# Swap by Swap: A Minibinder on a DUF222 Domain Protein

## The target and the starting design

The target is a DUF222 domain-containing protein from Bacteria, and the sequence used may be only one domain of it. DUF stands for "domain of unknown function". The binder is a minibinder of 92 residues. Every structure and every binding outcome described here was computed by a model; none was measured in a laboratory.

Target sequence: MTDLPDQQPNPDEPRPEPALPDQPLPEDPALAAAVLEIEAHVAQDGWDQPARLYALVDTAALVAQEPGLAAAMRIDGPGDDGSFTPIEQDGLPPGQALEEALQTIAWPDSVSGCAAVIERLVLPPGTDDEIPDDPTAAELFAREHPDRQEVRMVAGVTRAGASYCALRLRAHDDEQSVVNGTELVPGLLDLLHATLHDTHEHPHEHPHEQGPA

Starting binder sequence: SRRRLAERIFFLGFGDDMDAEDARDLWDIFMRLLEDDADLREILEQLRRFLSDEEYERLRRLVDNPDEDDEEIRRQIIKALVKVIAKYLYIR

The two are predicted to dock like this:
Amino acid sequence: MTDLPDQQPNPDEPRPEPALPDQPLPEDPALAAAVLEIEAHVAQDGWDQPARLYALVDTAALVAQEPGLAAAMRIDGPGDDGSFTPIEQDGLPPGQALEEALQTIAWPDSVSGCAAVIERLVLPPGTDDEIPDDPTAAELFAREHPDRQEVRMVAGVTRAGASYCALRLRAHDDEQSVVNGTELVPGLLDLLHATLHDTHEHPHEHPHEQGPA
Amino acid sequence: SRRRLAERIFFLGFGDDMDAEDARDLWDIFMRLLEDDADLREILEQLRRFLSDEEYERLRRLVDNPDEDDEEIRRQIIKALVKVIAKYLYIR
Repeated sequence: MTDLPDQQPNPDEPRPEPALPDQPLPEDPALAAAVLEIEAHVAQDGWDQPARLYALVDTAALVAQEPGLAAAMRIDGPGDDGSFTPIEQDGLPPGQALEEALQTIAWPDSVSGCAAVIERLVLPPGTDDEIPDDPTAAELFAREHPDRQEVRMVAGVTRAGASYCALRLRAHDDEQSVVNGTELVPGLLDLLHATLHDTHEHPHEHPHEQGPA
Repeated sequence: SRRRLAERIFFLGFGDDMDAEDARDLWDIFMRLLEDDADLREILEQLRRFLSDEEYERLRRLVDNPDEDDEEIRRQIIKALVKVIAKYLYIR
């Protein structure tokens, strides 16, 4: 219970409008809406952010089972059938990669999905042979590369197997230029799906989750 | 760690996932498209072999429509190109 974030929208500031889903419409509109809401929210904080991780919980279940938390998050009354509420998790320890953290996550049964926000540098083809072996030198090389591009990726998945992604280029940093779709970044989606199906800590085909958080 | 840092940098794929010449061509199109004075018709034709026939025809109708704003056309081409590139953004 106390591990759920106290974070909530700031009602005194304009909220950024989420990008609309591209056509064709997604198979899981609630997931797409949650991913696009997360993308718009994190965009308010600018660039050079650390990775961020979200639990996705059914809004109706949250209101029914945790009415005090729902009230604190300003969710009044029953949520839309099938909508998700994103709940930001604590930040990663300094120096820990999101990929490493994802390998250790065991989501409670009450968590229907998850989402992550990461920023990455993209370098031209043929550059990888030029990257220094030393991690500090490699990061400096990439950050100083004159042809680098910077992308923020938001990816979300559900236990039912749905996925959705949103990508923002720093070079075209506006809501109308956000690219979205179901399978844009398959490597990140695979990592997120794995967190919902952790069989290593639970040897049975239907593992018992920890109690509801 | 060296692996964690390398995983923070994405590259367009080489060899195994995409021909190196195709990757370089796609990157060059991307860089030209980011310039404000890009020739959008020429860029779309250069991008054609990377797009499905349906996506190309949709974008061509936008480029050919005299009522469409160049800024919106450019945005749509950028979004289509990023969808192509995103397939090759993976962690190493």

## The site

The binder faced a mixed surface on the target. Its center was greasy: strand residues Leu121 and Val122, then loop residues Leu123, Pro124 and Pro125. Charged target residues lay around it, including Arg120, Glu139 on a helix and Asp22 on a loop. A second patch held Leu169, His172, Gln176 and Val179.

In the starting design, the segment around binder residues 8 to 12 ran along target residues 120 to 123. Trp27, on binder helix 2, covered Val122 and the two prolines. Binder helix 5 lay over the second patch, where Lys79 formed a salt bridge with target Asp22.

Each mutant below was built on the running best, which changed only when a mutant came out ahead of it. Swaps made together share one outcome, so the cause of a result is often uncertain.

## F10L + K79P

The mutant F10L + K79P came out behind the starting design in the prediction, by a plain margin. Phe10, in the loop after helix 1, had packed against target Arg120 and Met153, with backbone hydrogen bonds to Leu121 and Leu123. Leu10 kept all of this and added Val122. On helix 5, Lys79 had paired with Asp22 and rested on Val179, while Pro79 met only Ser177. The loss may reflect proline's lack of a charge to answer Asp22.

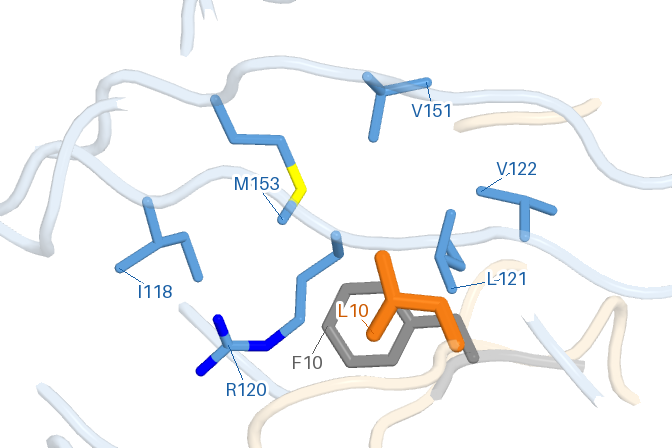
Close-up of F10L, with the old side chain in gray, the new one in orange and target residues, including Arg120, Val122 and Met153, in blue. Throughout, dashed lines are the polar contacts of just the one model drawn; the text goes by what most predictions agree on, which may be fewer bonds.

## F11R + K79L

For F11R + K79L, the model gave a large predicted loss. Binder Phe11, in the same loop, had sat against target Leu123 and Ile131. Arg11 formed a salt bridge with Asp128 and kept Ile131, but gave up Leu123. Leu79 lost the salt bridge with Asp22 and the contact with Val179, touching Ser177 instead, and the whole binder shifted. Uncharged leucine cannot pair with Asp22, which may have outweighed the new charge pair at Asp128.

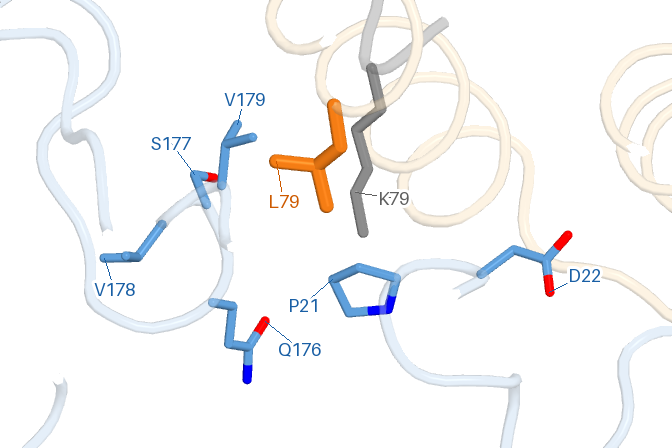
Close-up of K79L, with target residues Asp22, Ser177 and Val179 among those drawn.

## R8D + I9L + R24F + R74V

Together, R8D, I9L, R24F and R74V were computed to be strongly unfavorable. Arg8, on helix 1, had formed a salt bridge with target Glu139, though it also sat near the like charge of Arg120. Asp8 kept only a backbone hydrogen bond to Arg120. Leu9 grazed Leu121, where Ile9 had packed against Leu123 and Ala142. On helix 2, Phe24 gained a firm contact with Pro125; on helix 5, Val74 lost Arg74's light touch on His172. One likely problem is that acidic Asp8 cannot attract acidic Glu139.

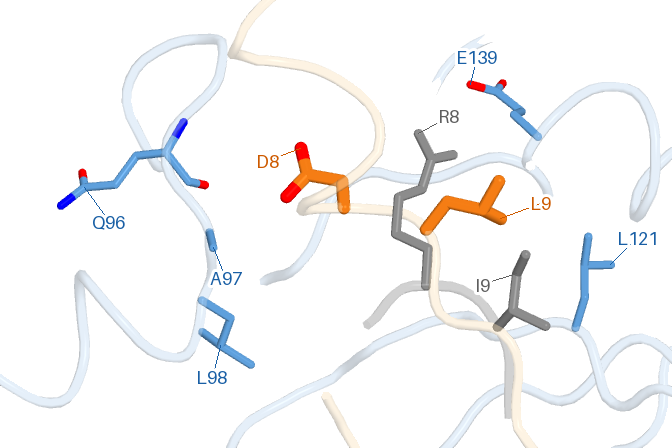
Close-up of R8D and I9L, with the old binder laid onto the new pose and target residues Leu121 and Glu139 among those drawn.

## I9F + R74E + K79R + L89I

The mutant I9F + R74E + K79R + L89I fell far behind in the prediction. Phe9 left target Leu123 and Ala142 for Glu139. Glu74 still only brushed His172. Arg79 kept Val179 but not the salt bridge with Asp22, despite having the same charge as lysine. On strand 2 of the binder, Leu89 had packed against Val122, whereas Ile89 made just a faint contact with Met153. The lost greasy contact at Val122 may have contributed, but the four swaps were not separated.

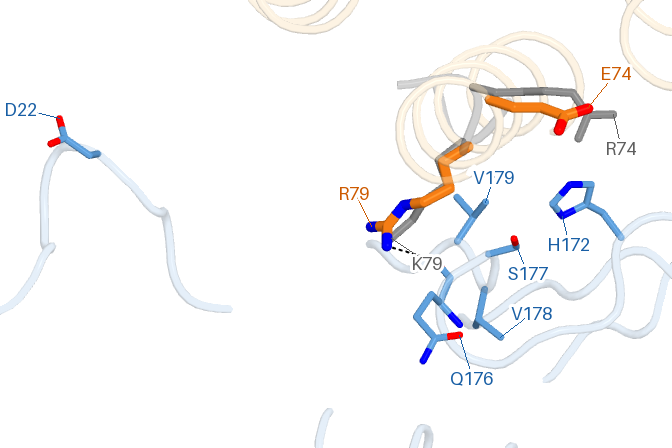
Close-up of K79R and R74E, with target residues Asp22, His172 and Val179 among those drawn.

## R8K + I9G + F14W + A23Q

With R8K, I9G, F14W and A23Q in place, the mutant came out ahead in the prediction by a plain margin. All four swaps were carried forward.

Lys8 made no steady contact, so Arg8's salt bridge with target Glu139 was gone, as was its crowding near Arg120. Gly9 gave up the packing of Ile9 but formed a backbone hydrogen bond to Arg120. On strand 1, Phe14 had touched nothing steadily; Trp14 packed against Pro125, and its side chain hydrogen-bonded to the backbone of Leu123. Gln23, on helix 2, kept Ala23's contact with Pro125. The binder shifted, and Leu12 gained a backbone hydrogen bond with Leu121. Glycine's small size may have helped this segment settle along the target, though no single swap can be credited.

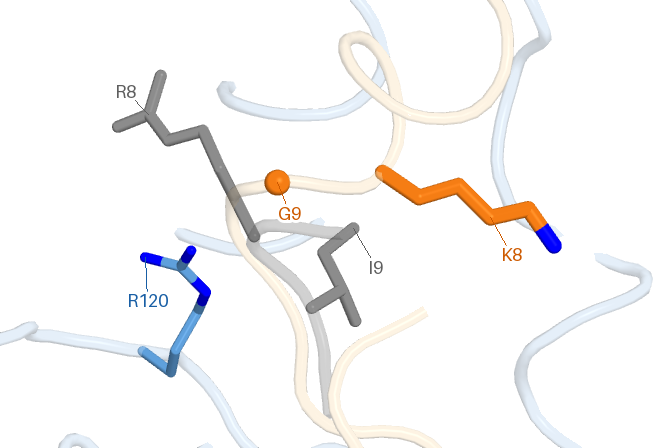
Close-up of I9G and R8K, with the old binder laid onto the new pose and target residue Arg120 drawn.

## F10L + A20R

F10L + A20R was predicted to be level with the running best, which stayed as it was. Leu10 kept the backbone hydrogen bond with target Leu121 and the contact with Glu139, and also packed against Leu121. On helix 2, Ala20 had touched nothing steadily, while Arg20 reached Pro125 and Gly126. Neither of those residues offers a charge for arginine to pair with, which may be why the extra contact brought no predicted gain.

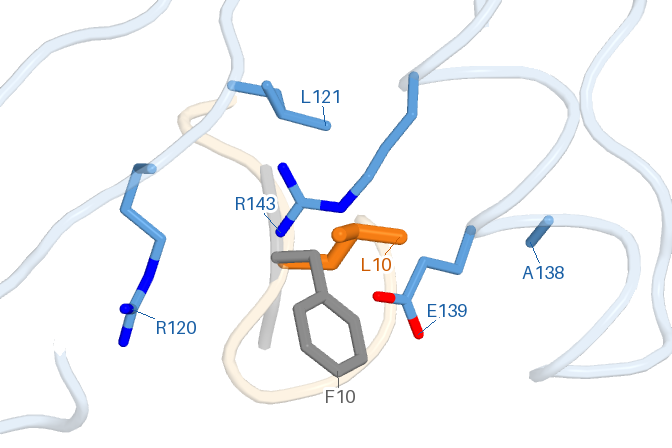
Close-up of F10L, with target residues Leu121 and Glu139 among those drawn.

## W14Y + L89V

The pair W14Y + L89V brought a large predicted loss. Tyr14 kept both contacts of Trp14: the packing against target Pro125 and the side-chain hydrogen bond to the backbone of Leu123. Val89, on strand 2, lost Leu89's contact with Val122 and found no steady replacement. Farther off, binder Lys79 lost its hydrogen bond to the backbone of Val178. Valine is smaller than leucine and may have filled the space at Val122 poorly.

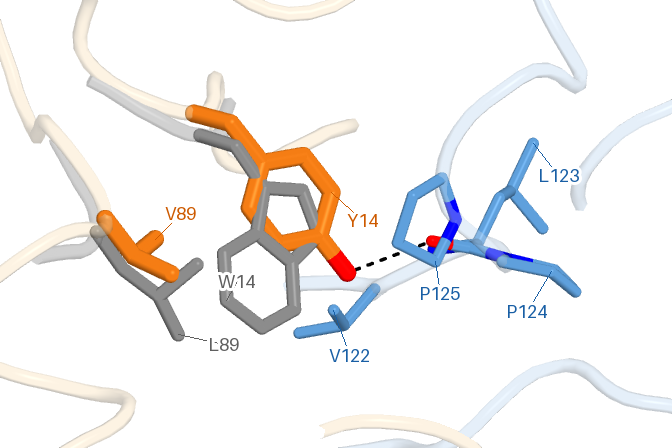
Close-up of W14Y and L89V, with target residues Val122, Leu123, Pro124 and Pro125 drawn.

## A6E + L34K + D69E + K87E

A6E + L34K + D69E + K87E made almost no difference in the prediction, and the running best was kept. Ala6, on helix 1, had only grazed target Ala97, and Glu6 touched nothing steadily. Residue 69, in a loop, was free of the target before and after. Glu87, on helix 5, kept the faint contacts of Lys87 with Glu183, Leu184 and Pro186. The larger change was on helix 2, where Leu34 had packed against His172 and Lys34 merely skimmed Gln149. The contacts do not explain why that loss went unpunished.

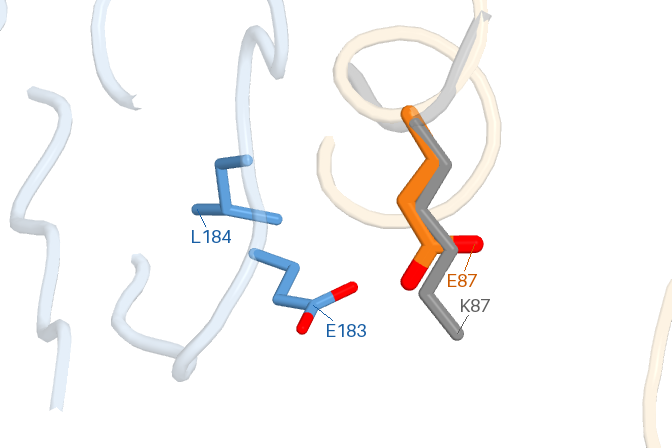
Close-up of K87E, with target residues Glu183 and Leu184 drawn.

## W14S + K83R

The mutant W14S + K83R also scored as an even match for the running best, which did not change. Ser14 lost both the packing against target Pro125 and the hydrogen bond to Leu123. Arg83, on helix 5, kept Lys83's contact with Val179 and its side-chain hydrogen bond to the backbone of Asn180, and added Leu184. The binder shifted: Gly9 and Leu12 lost their backbone hydrogen bonds, while Leu5 gained Ile131 and Trp27 gained Asp147. Gains and losses may simply have offset each other.

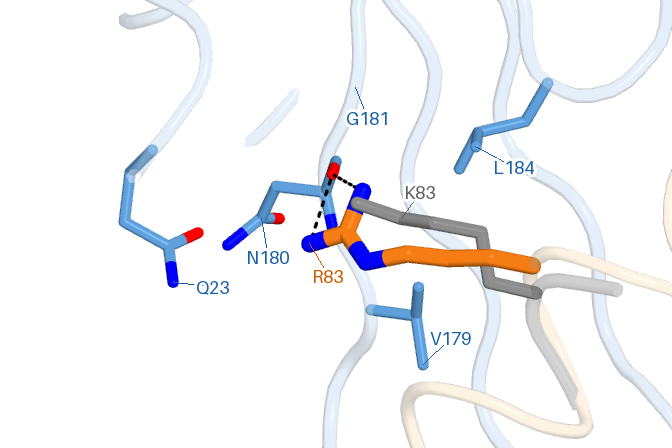
Close-up of K83R, with target residues Val179, Asn180 and Leu184 among those drawn.

## L12P + Q23K + F30L + D69S

L12P, Q23K, F30L and D69S together were computed to be unfavorable, by a plain margin. Leu12, on strand 1, had packed against target Arg120, Val122 and Met153 and shared a backbone hydrogen bond with Leu121. Pro12 only brushed Leu121. On helix 2, Lys23 kept Pro125, while Leu30 kept Gln149 but lost Leu169. Ser69 was as free of the target as Asp69. Proline is ill suited to a strand that bonds through its backbone, which may account for part of the loss.

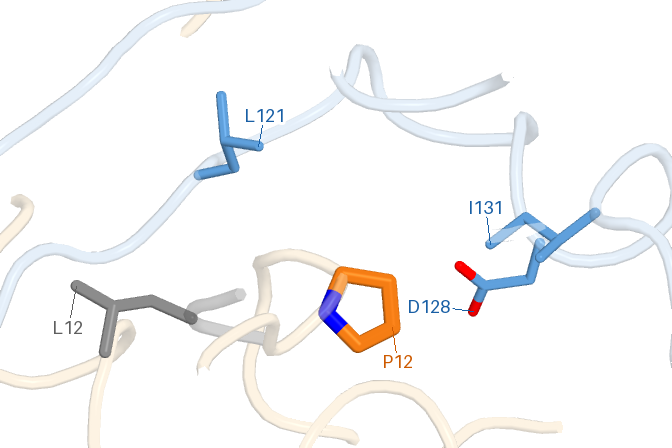
Close-up of L12P, with the old binder laid onto the new pose and target residues Leu121, Asp128 and Ile131 drawn.

## G9D + Q23I + M31R + V82Y

G9D + Q23I + M31R + V82Y trailed the running best by a wide margin in the prediction. Yet Asp9 kept the backbone hydrogen bond to target Arg120, Ile23 kept Pro125, and Tyr82, on helix 5, kept Leu169 and Val179. Arg31, on helix 2, had a weaker contact with Asp147 than Met31, and Lys79 lost its hydrogen bond to the backbone of Val178. These modest changes do not explain so large a loss.

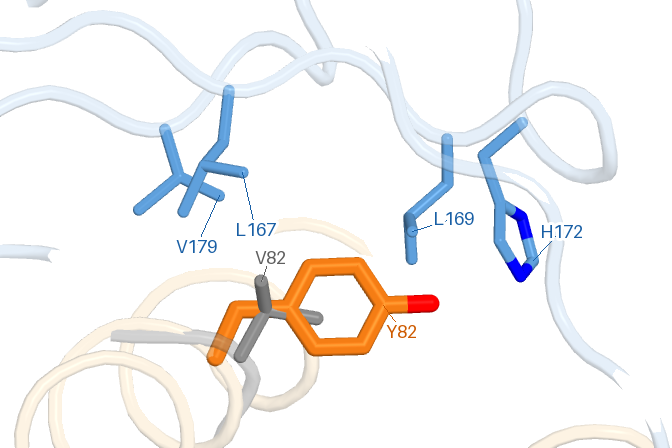
Close-up of V82Y, with target residues Leu169 and Val179 among those drawn.

## L12R + P66L + K87R + L89N

Combining L12R, P66L, K87R and L89N gave another large predicted loss. Arg12 and Asn89 made no steady contact, so both leucines' packing against target Val122 disappeared, along with the backbone hydrogen bond between Leu12 and Leu121. Residue 66, in a loop, had no steady contact before or after, and Arg87 made only a faint one with Leu20. A charged and a polar side chain probably suit the greasy surface at Val122 badly.

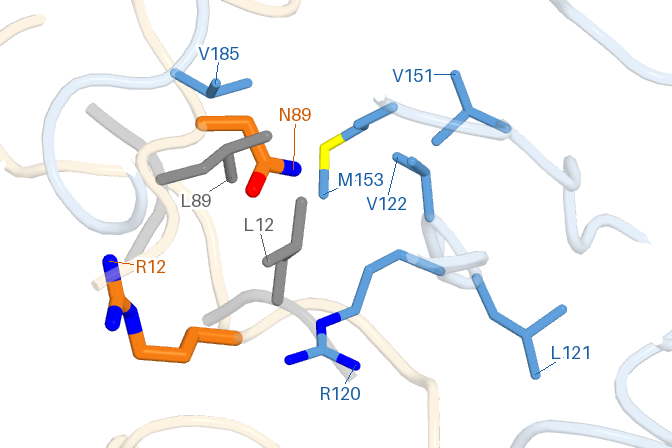
Close-up of L12R and L89N, with target residues Leu121, Val122 and Met153 among those drawn.

## F30L + K83H

F30L + K83H was computed to be favorable, a plain gain over the running best, and both swaps were carried forward. Leu30, on helix 2, lost Phe30's contact with target Gln149 and only grazed Leu169. On helix 5, His83 gave up the hydrogen bond to the backbone of Asn180, formed one to target Gln23, and packed against Gln23, Val179 and Leu184. Nearby, binder Leu34 gained Ala171 and Arg75 gained His172. Polar histidine may suit polar Gln23 here, but the two swaps were not tested apart.

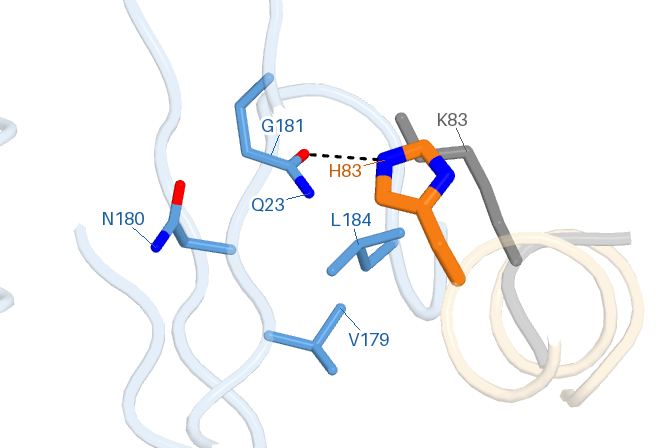
Close-up of K83H, with target residues Gln23, Val179, Asn180 and Leu184 among those drawn.

## F10L + E57Q

The swaps F10L and E57Q left the prediction about where it was, and neither was adopted. Leu10 kept the backbone hydrogen bond with target Leu121 and the contact with Glu139. Residue 57, on helix 4, had no steady contact in either form. The binder shifted slightly in its contacts, with Leu5 gaining Ile131 and Phe11 gaining Leu121. Leucine is greasy like phenylalanine, which may be enough at position 10.

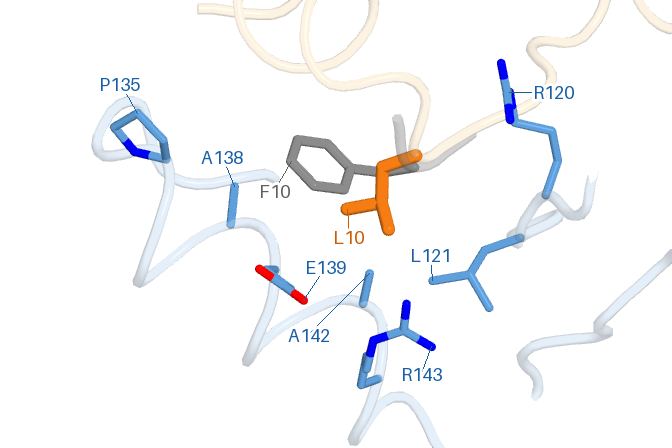
Close-up of F10L, with target residues Leu121 and Glu139 among those drawn.

## E7D + F11D + L12F + R61L

E7D + F11D + L12F + R61L came out behind in the prediction by a plain margin. Phe12 kept the contacts of Leu12 and added target residues Ile118, Val151 and Val185. Asp11, however, gave up Leu123, Ile131 and Ala142, and met only Leu121. Asp7, on helix 1, grazed Ala97, and Leu61, on helix 4, touched nothing steadily. A charged aspartate is a poor match for the nonpolar residues that Phe11 had covered, which may have outweighed the added packing at position 12.

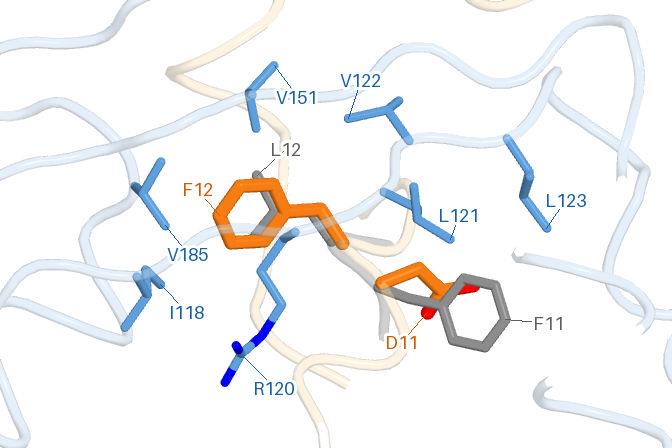
Close-up of L12F and F11D, with target residues Ile118, Leu121, Leu123 and Val185 among those drawn.

## A20R + A86G

A20R + A86G was predicted to be no better and no worse than the running best, which stood. Arg20 again reached target Pro125 and Gly126. On helix 5, Gly86 lost Ala86's packing against Leu184 but kept the backbone hydrogen bond with Val185. Alanine's side chain is so small that losing it may have cost little.

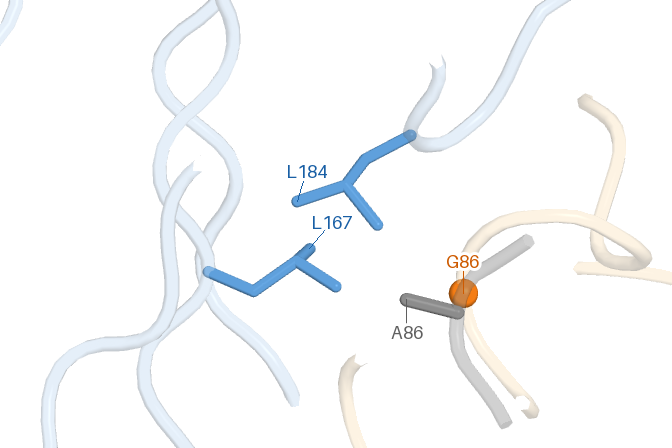
Close-up of A86G, with target residues Leu167 and Leu184 drawn.

## L5E + F10L + L12P + Q23K

L5E + F10L + L12P + Q23K was computed to be strongly unfavorable. Glu5, on helix 1, lost the faint contacts of Leu5 with target Glu139 and Arg143. Leu10 lost its usual hold on Leu121 and Glu139, and Pro12 exchanged all of Leu12's contacts for Ile131. Lys23 kept Pro125. Phe11 also came away from Leu123 and Ile131. As before, proline's poor fit in a bonded strand is a plausible cause, but not an isolated one.

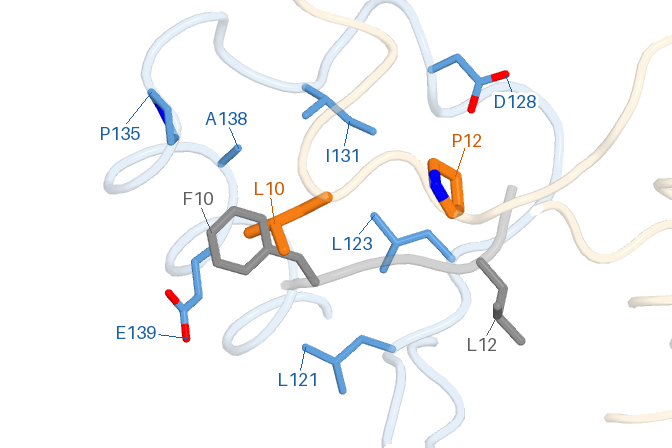
Close-up of L12P and F10L, with target residues Leu121, Ile131 and Glu139 among those drawn.

## The best design overall

The best design was the mutant F30L + K83H, which also carried R8K, I9G, F14W and A23Q. It came out far ahead of the starting design in the prediction, and its modelled interface was a confident one.

Final binder sequence: SRRRLAEKGFFLGWGDDMDAEDQRDLWDILMRLLEDDADLREILEQLRRFLSDEEYERLRRLVDNPDEDDEEIRRQIIKALVHVIAKYLYIR

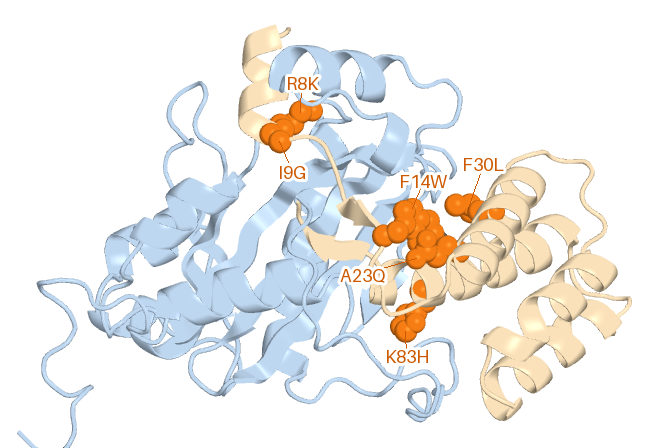
The whole final complex, with the target in pale blue, the binder in pale orange and the side chains that differ from the start as orange spheres.

## What this target wants from a binder

The predictions favor a greasy strand 1 along target residues 120 to 123. Leucine at binder position 12 packed against Val122 and hydrogen-bonded through its backbone to Leu121; proline, arginine and phenylalanine there all sat in losing mutants, though always in company. Position 11 appears to want a greasy side chain, since arginine and aspartate both lost. Position 10 is more forgiving: leucine held level in two mutants.

Position 89 seems to call for leucine against Val122. Isoleucine, valine and asparagine each lost that contact, and each belonged to a mutant that fell far behind. Trp27, never changed, covered Val122 and the neighboring prolines throughout.

At position 9, glycine came with a gain, while leucine, phenylalanine and aspartate came with large losses, so a small residue looks safest. Position 8 tolerated lysine; aspartate, which faces acidic Glu139, is best avoided. Tryptophan at position 14 arrived with a gain, but serine later held level, so it is not clearly needed.

On helix 5, histidine at position 83 came with a gain and a hydrogen bond to target Gln23, while arginine held level. Lysine at position 79 is worth keeping, because proline, leucine and arginine all appeared in losing mutants. Positions 20, 57 and 86 accepted the swaps tried without a predicted change.

The predictions therefore favor keeping greasy side chains over Val122 and Leu123, a strand free of proline beside Leu121, and polar or basic groups near Asp22 and Gln23. Because most swaps were made together, these are leanings to test one at a time.